# Shaping a nanobody interface with L-rhamnose 1-epimerase

Target, L-rhamnose 1-epimerase from Streptomyces: MSTVPEQPSSPATRDASPGADAPRTVRRFASVIRLRPEKEAEYRALHADAWPQVLATLKRARIGNYSIFLRDGLLFSYLEYDGEDYDADQALIAADPTTQRWWELTDPCQQPVESAAAGESWAPAEEVFHLD

Starting nanobody: DVQLVESGGGLVQAGGSLRLSCAASGFTLSDDDMYWGRQAPGKGREWVSFILVIDNITAYASSVKGRFTISRDNAKNTLYLQMNNLKPEDTALYYCAKVEYYFVHRRLSSWGQGTQVTVSS

In silico complex, binder last:
């Protein structure tokens, strides 16, 4: 009745030198923006079927654990980044034509929160607590 | 202190042209990714064009591609947007901005007051 999980291939006994496997630094980013009420259905539909090439670009840029939460007209994003060249990874996202077309659809759905600094679109949120 | 001052907007007939300027102070414009956005009344902010430091890659929103050209003049520390074949739907307040990426979100850290472009039919 029960299926036994497939056991991984026999482990090769490898030296796990601490210096060769130095921990990756994970940076956490959170932000908030207002969702225009007349665009909520469109925004939800877009994210229910996010475009595969946009997702692939995010993975190549070392982004993971990316979520967007919606409450009371506010969108809260959270993501983690473990890359080593922030500027290059950002340029990889910005230069992707599919991501550029994606932004043409999502940007009109959003507007800055009232507390956003001049020029901000998504307002960054300060991390006040973290538990590994 | 970073400051951006847009100019060159105005009233123009459909099919006409305008060149917007964005004078930068407090930083060297050619060292940063730069951005033009716009906002029409009752609509969200819309990206129009940007230029990256990396390889001077330029990008344009599909609604303006082929009609608008972003450029910069390093000697004047000024960003430009040449707008040709203007349409009534291009009517908006146009902003330049210094881009600081927040990964999947383009974070625009400094905006000027904007310059109004109004295109009459």
């Amino acid at each position: 009745m029960s299926t036994v999980p497939e056991q991984p291939s026999s482990p090769a006994t490898r030296d796990a030198s601490p210096g060769a496997d130095a921990p990756r630094t994970v940076r956490r980013f959170a932000s908030v923006i207002r969702l225009r009420p007349e665009k909520e259905a469109e925004y939800r539909a877009l994210h229910a079927d996010a475009w595969p090439q946009v997702l692939a670009t995010l993975k190549r840029a070392r982004i993971g654990n990316y979520s967007i939460f919606l409450r009371d007209g506010l969108l809260f994003s959270y993501l983690e980044y473990d890359g080593e060249d922030y500027d290059a990874d950002q340029a990889l996202i910005a230069a992707d034509p599919t991501t550029q077309r994606w932004w043409e659809l999502t940007d009109p759905c959003q507007q800055p929160v009232e507390s956003a600094a001049a020029g901000e679109s998504w307002a960054p949120a300060e991390e006040v607590f973290h538990l590994d | 202190d970073v400051q951006l001052v847009e100019s060159g907007g105005g009233l123009v007939q459909a099919g006409g042209s305008l060149r917007l300027s964005c004078a930068a102070s407090g930083f060297t414009l050619s060292d940063d990714d730069m951005y033009w956005g716009r906002q029409a009344p009752g609509k969200g902010r819309e990206w129009v064009s940007f230029i990256l430091v990396i390889d001077n890659i330029t990008a344009y929103a599909s609604s303006v591609k082929g009609r608008f050209t972003i450029s910069r003049d390093n000697a004047k520390n000024t960003l430009y947007l040449q707008m040709n074949n203007l349409k009534p739907e291009d009517t908006a307040l146009y902003y330049c901005a210094k881009v600081e990426y927040y990964f999947v979100h383009r974070r625009l850290s400094s905006w000027g007051q904007g310059t109004q472009v109004t295109v009459s039919s």

In the starting complex, the binder's CDR3 loop reached a largely hydrophobic site lined by target Phe29, Leu58, Ile63, Tyr66, Tyr86 and Trp122. CDR2 lay against the target's helical Ala91, Ala94 and Ala95, while binder Leu108 and Trp111 met the loop around target Gly119.

All structures and outcomes were computed rather than measured, with each effect judged by comparing predicted interfaces. Mutations refer to the binder, and numbering runs sequentially along each chain, without an antibody scheme.

## The base and middle of CDR3

The first trial, V99L, ranked higher than the start and was carried forward. Neither valine nor leucine made a lasting target contact here, so the larger side chain may have acted by repositioning CDR3. As the pose shifted, binder Tyr102 reached target Pro124, binder Val104 met target Leu79, and binder His105 formed a hydrogen bond with target Ser31.

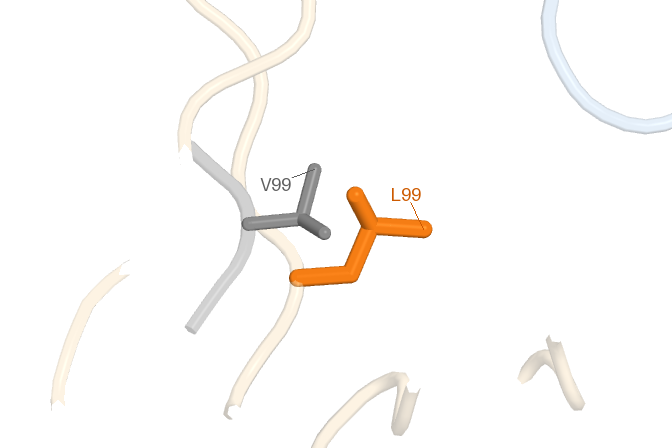
V99L is shown with the old side chain gray and the new one orange; target residues, blue in close-ups, are too distant to appear here. Throughout, dashed lines are the polar contacts of just the one model drawn; some don't hold up in repeat predictions, and the text doesn't count them.

A59H/Y102V was predicted to be very harmful relative to the best design so far. Binder Ala59 had only grazed target Gln100, whereas binder Tyr102 had rested against target Pro8, Phe29 and Pro124. The variant could not be placed reliably. Valine may be too short to replace that ring, although the histidine could also have contributed.

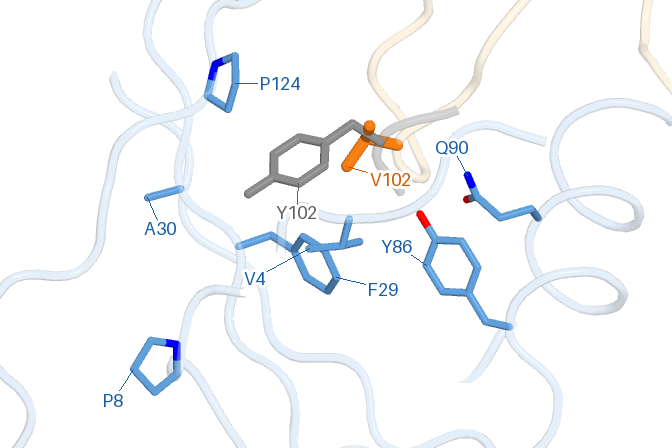
Y102V is shown with target residues including Pro8, Phe29 and Pro124.

Y102S on its own ranked far lower. Serine gave up the tyrosine's packing and merely brushed target Gln90 and Ile93 in a shifted pose, while binder Tyr101 lost target Ala94. This single mutation suggests that the target's phenylalanine and proline rings favor a broad aromatic partner, for which a hydroxyl alone is no substitute.

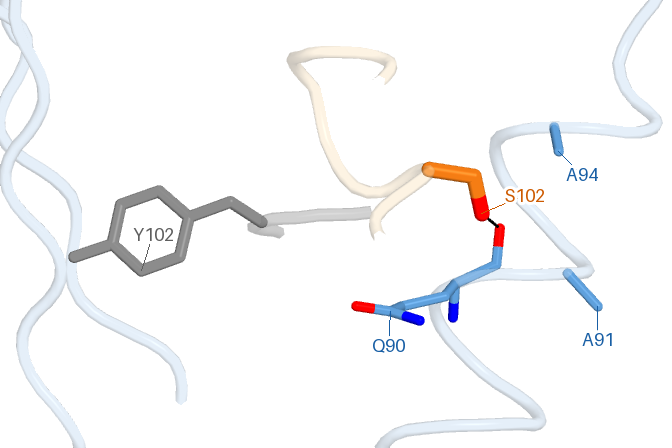
Y102S is shown near target Gln90, Ala91 and Ala94, with the old binder laid onto the new pose.

## CDR2 and the CDR3 binding pocket

I54T/L108N was predicted to destabilize the complex. Binder Thr54 still touched target Ala91, as isoleucine had. Binder Leu108 had shared a backbone-to-backbone hydrogen bond with target Gly119, and asparagine also bonded to that backbone. However, the pose moved, and CDR3 lost contacts with target Leu79 and Ser31. Both mutations added polarity, but their effects could not be separated.

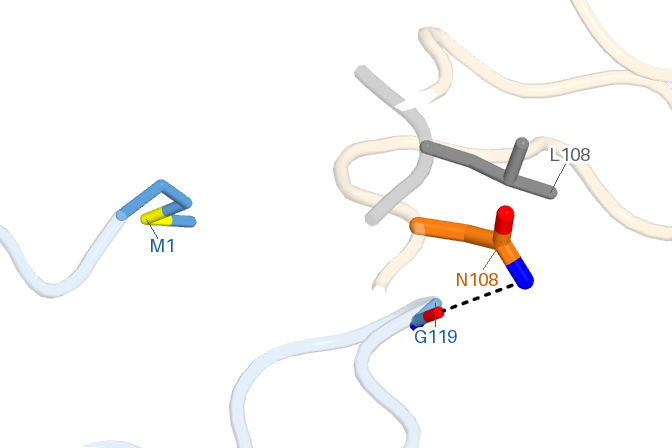
L108N is shown beside target Met1 and Gly119.

F103H/R107K ranked lower than the best design so far. Binder His103 kept the phenylalanine's contacts with target Phe29, Leu79 and Tyr86 but lost Ile63 and Tyr81. Binder Arg107 had touched target Val4, whereas lysine formed a salt bridge with target Glu120. The shifted pose also brought binder Lys65 near target Arg101. That repulsion, or a polar ring in hydrophobic surroundings, may have outweighed the new bridge.

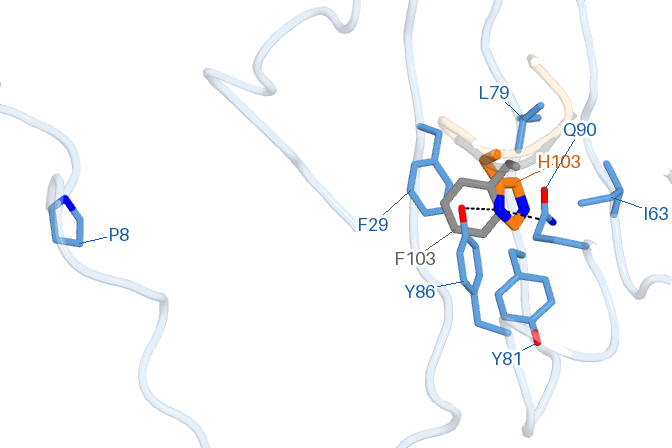
F103H is shown among target residues including Phe29, Ile63, Leu79, Tyr81 and Tyr86.

F50M/Y102N was predicted to be strongly destabilizing. Binder Phe50 had lain against target Ala94 and Gln100, and binder Tyr102 against target Pro8, Phe29 and Pro124. With both rings removed, no dependable pose emerged. This fitted the other replacements of Tyr102 and left the effect of methionine unresolved.

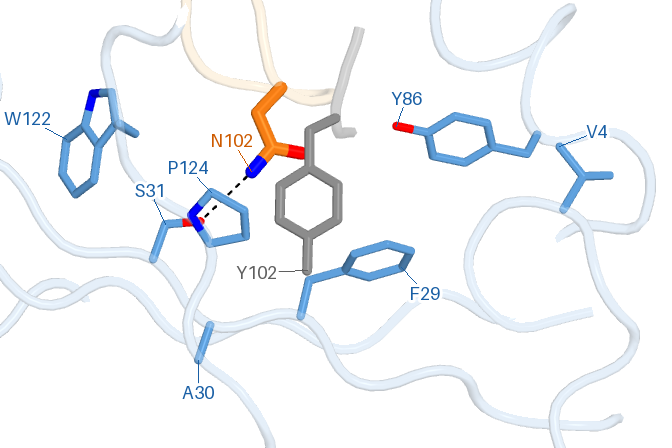
Y102N is shown with target residues including Phe29, Trp122 and Pro124.

F103G/R106P was predicted to be helpful and became the best design so far. Binder Gly103 surrendered the ring's extensive packing, but its backbone bonded to target Gln90 as well as Tyr86, and binder Val104 gained target Ile93. Binder Pro106 only skimmed target Ser121, losing the arginine's packing against target Trp103 and its salt bridge with target Asp107. Glycine's flexibility or proline's rigidity may have seated the loop better, but the contacts alone did not explain the gain.

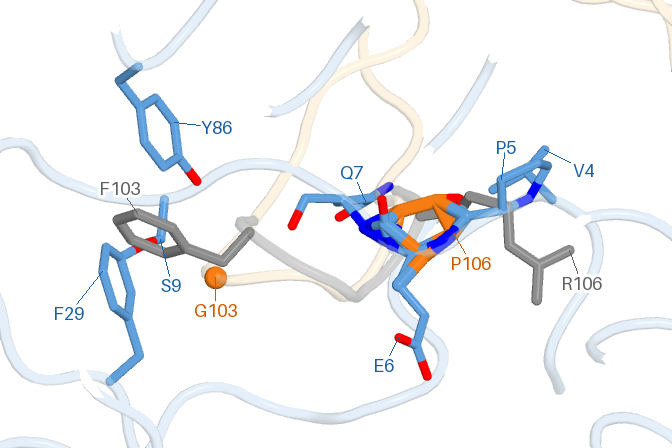
F103G/R106P is shown with target residues including Val4, Phe29 and Tyr86.

## The target helix at Gln90 and loop at Glu120

Y101F was predicted to be harmless, ranking about level, and was not kept. Like tyrosine, binder Phe101 leaned on target Gln90 and Ala94, and its backbone bonded to target Tyr86. Although some CDR2 contacts changed with the pose, the hydroxyl appeared dispensable.

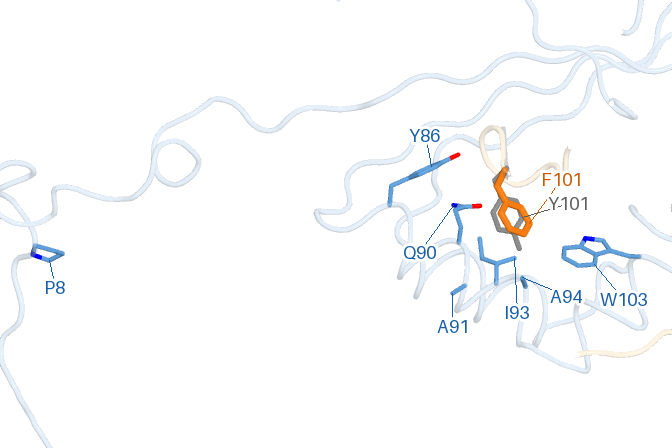
Y101F is shown with target residues including Tyr86, Gln90 and Ala94.

Y35M/Y101L ranked far lower. The nanobody adopted a different pose, with binder Leu101 against target Asp87 and Ala91 instead of Gln90 and Ala94. Binder Met35 reached target Ala95, where tyrosine had made no consistent contact. A flat ring at binder position 101 may help align CDR3 along the helix, though either mutation could have caused the move.

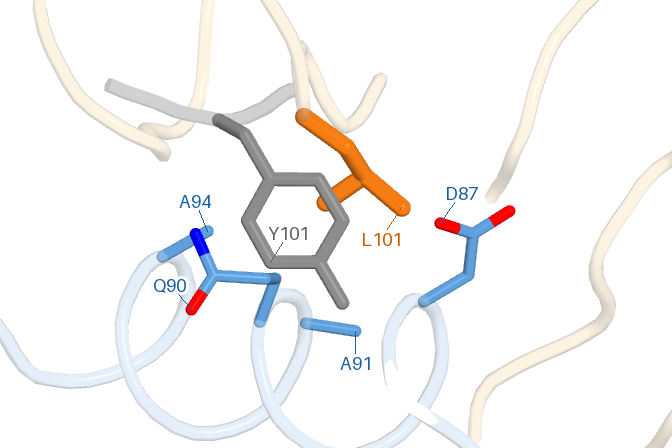
Y101L is shown near target Asp87, Gln90, Ala91 and Ala94, with the old binder laid onto the new pose.

R107W left the ranking essentially unchanged, so arginine stayed. Binder Arg107 by now formed a salt bridge with target Glu120, whereas tryptophan made only glancing contact with target Ser2, Gly119 and Glu120. The bridge seemed to add little, as often happens when water competes for charged groups.

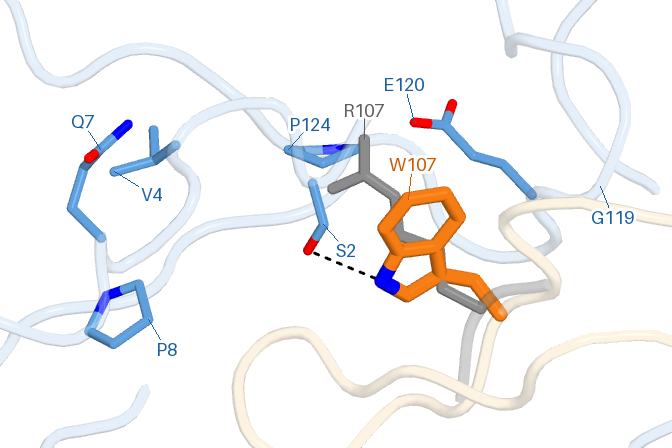
R107W is shown with target residues including Ser2, Gly119 and Glu120.

L52I/Y101T was predicted to destabilize the complex greatly. Binder Leu52 had covered target Ala91, Ala94 and Ala95, but isoleucine scarcely reached Ala94. Binder Thr101 left the helix, and in the shifted pose binder Tyr102 lost target Phe29 and Pro124. Both new side chains branch close to the backbone, which may suit this helical surface poorly.

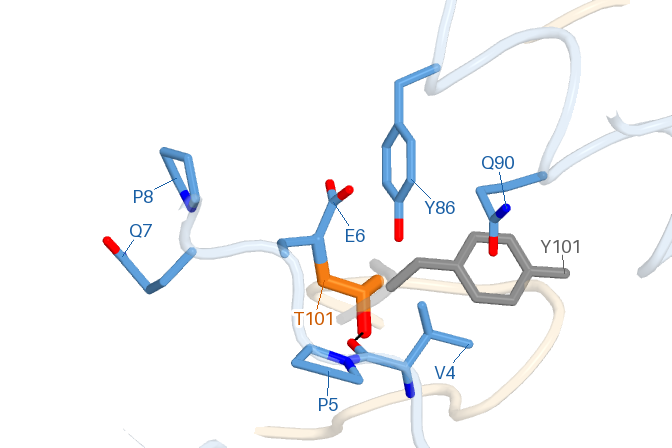
Y101T is shown with target residues including Val4, Pro5, Tyr86 and Gln90.

## CDR3 from position 103 to 108

H105N/P106H ranked far below the best design so far. Binder His105 had hydrogen-bonded to target Ser77 and rested on target Trp122, while binder Pro106 had made little contact. The variant's placement was too uncertain to interpret. Asparagine can form hydrogen bonds but lacks a ring, a plausible cost that could not be separated from the second mutation.

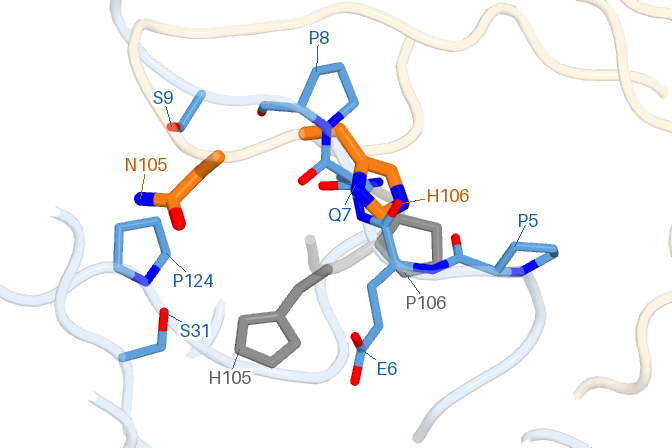
H105N/P106H is shown laid onto the earlier design's pose, near target residues including Pro8, Ser31 and Pro124.

P106S/L108E was predicted to be very harmful. In a different pose, neither new residue held a target contact, and the backbone bond from binder Leu108 to target Gly119 was gone. A negative charge near target Glu120 may have been unfavorable, or serine may have loosened the loop.

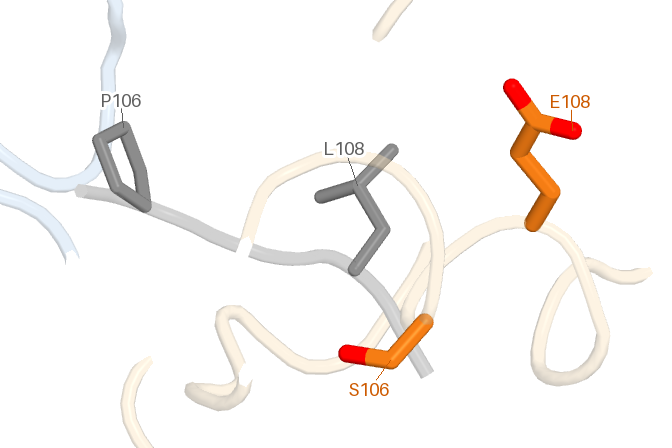
P106S/L108E is shown with the old binder laid onto the new pose and no target residue near enough to draw.

G103T ranked far lower. Binder Thr103 retained the backbone bond to target Gln90 but lost the one to Tyr86. As the pose shifted, binder Tyr101 parted from target Ala94, and binder Tyr102 from target Phe29. Since the larger phenylalanine had fitted earlier, threonine's branching and backbone preferences were a likelier cause than size.

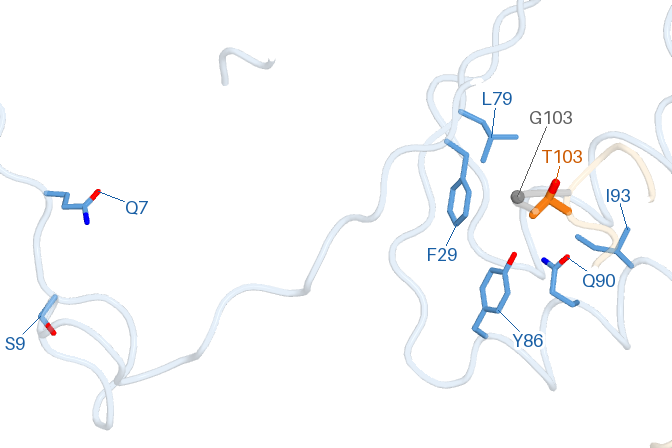
G103T is shown with target residues including Phe29, Tyr86 and Gln90.

## CDR1, CDR2 and the target's helical face

Y35G was predicted to be harmful. Neither residue at this CDR1 position steadily touched the target, yet binder Trp47, Phe50 and Ile54 lost contact with target Glu104, Gln100 and Ala91, respectively. The tyrosine may have supported the binding surface from within the nanobody.

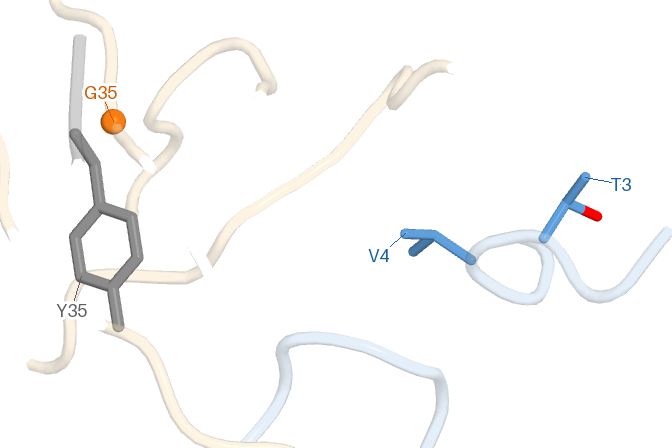
Y35G is shown with target Thr3 and Val4.

N56G/P106R was predicted to stabilize the complex and was carried forward. Binder position 56 had no persistent target contact before or after. Where proline had only grazed target Ser121, binder Arg106 again lay against target Trp103 and paired with target Asp107. Binder Phe50 also reached that tryptophan as the pose shifted. Arginine's long, positively charged side chain suits an aromatic ring beside an acid, although glycine may have helped by easing the CDR2 turn.

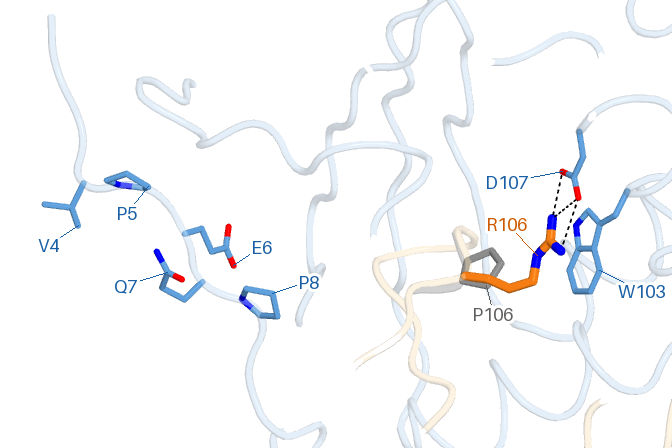
P106R is shown with target residues including Trp103 and Asp107.

## The interface as a whole

The best design overall carried N56G/V99L/F103G and ranked far higher than the start, with a confidently predicted interface.

Final nanobody: DVQLVESGGGLVQAGGSLRLSCAASGFTLSDDDMYWGRQAPGKGREWVSFILVIDGITAYASSVKGRFTISRDNAKNTLYLQMNNLKPEDTALYYCAKLEYYGVHRRLSSWGQGTQVTVSS

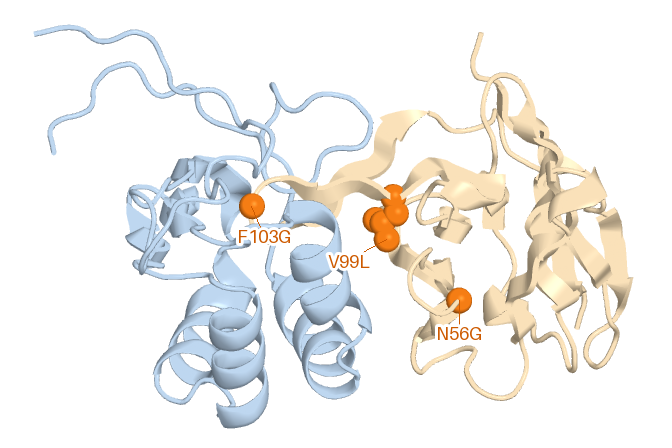
The final complex is shown with the target pale blue, the binder pale orange and the side chains that differ from the start as orange spheres.

The predictions favor an interface carried by binder positions 101 to 106. They point to an aromatic ring at 101 against target Gln90 and Ala94, tyrosine at 102 against target Phe29 and Pro124, and a backbone at 103 able to bond with target Tyr86 and Gln90, as glycine's did. The favored loop continues with hydrophobic Val104 in the pocket, His105 at target Ser77 and Trp122, and Arg106 at target Trp103 and Asp107. Support for those three is less direct, because binder position 104 was never varied and the other two changed only in double mutants.

Around this core, the predictions favor hydrophobic CDR2 residues over the target's alanines, binder Leu108 beside target Gly119, and binder Tyr35 as likely internal support. Binder position 107 tolerated losing its charge. Binder changes to avoid are small side chains at 102, threonine at 103 and glycine at 35 and, on the weaker evidence of paired mutations, nonaromatic residues at 101 and polar or acidic ones at 108.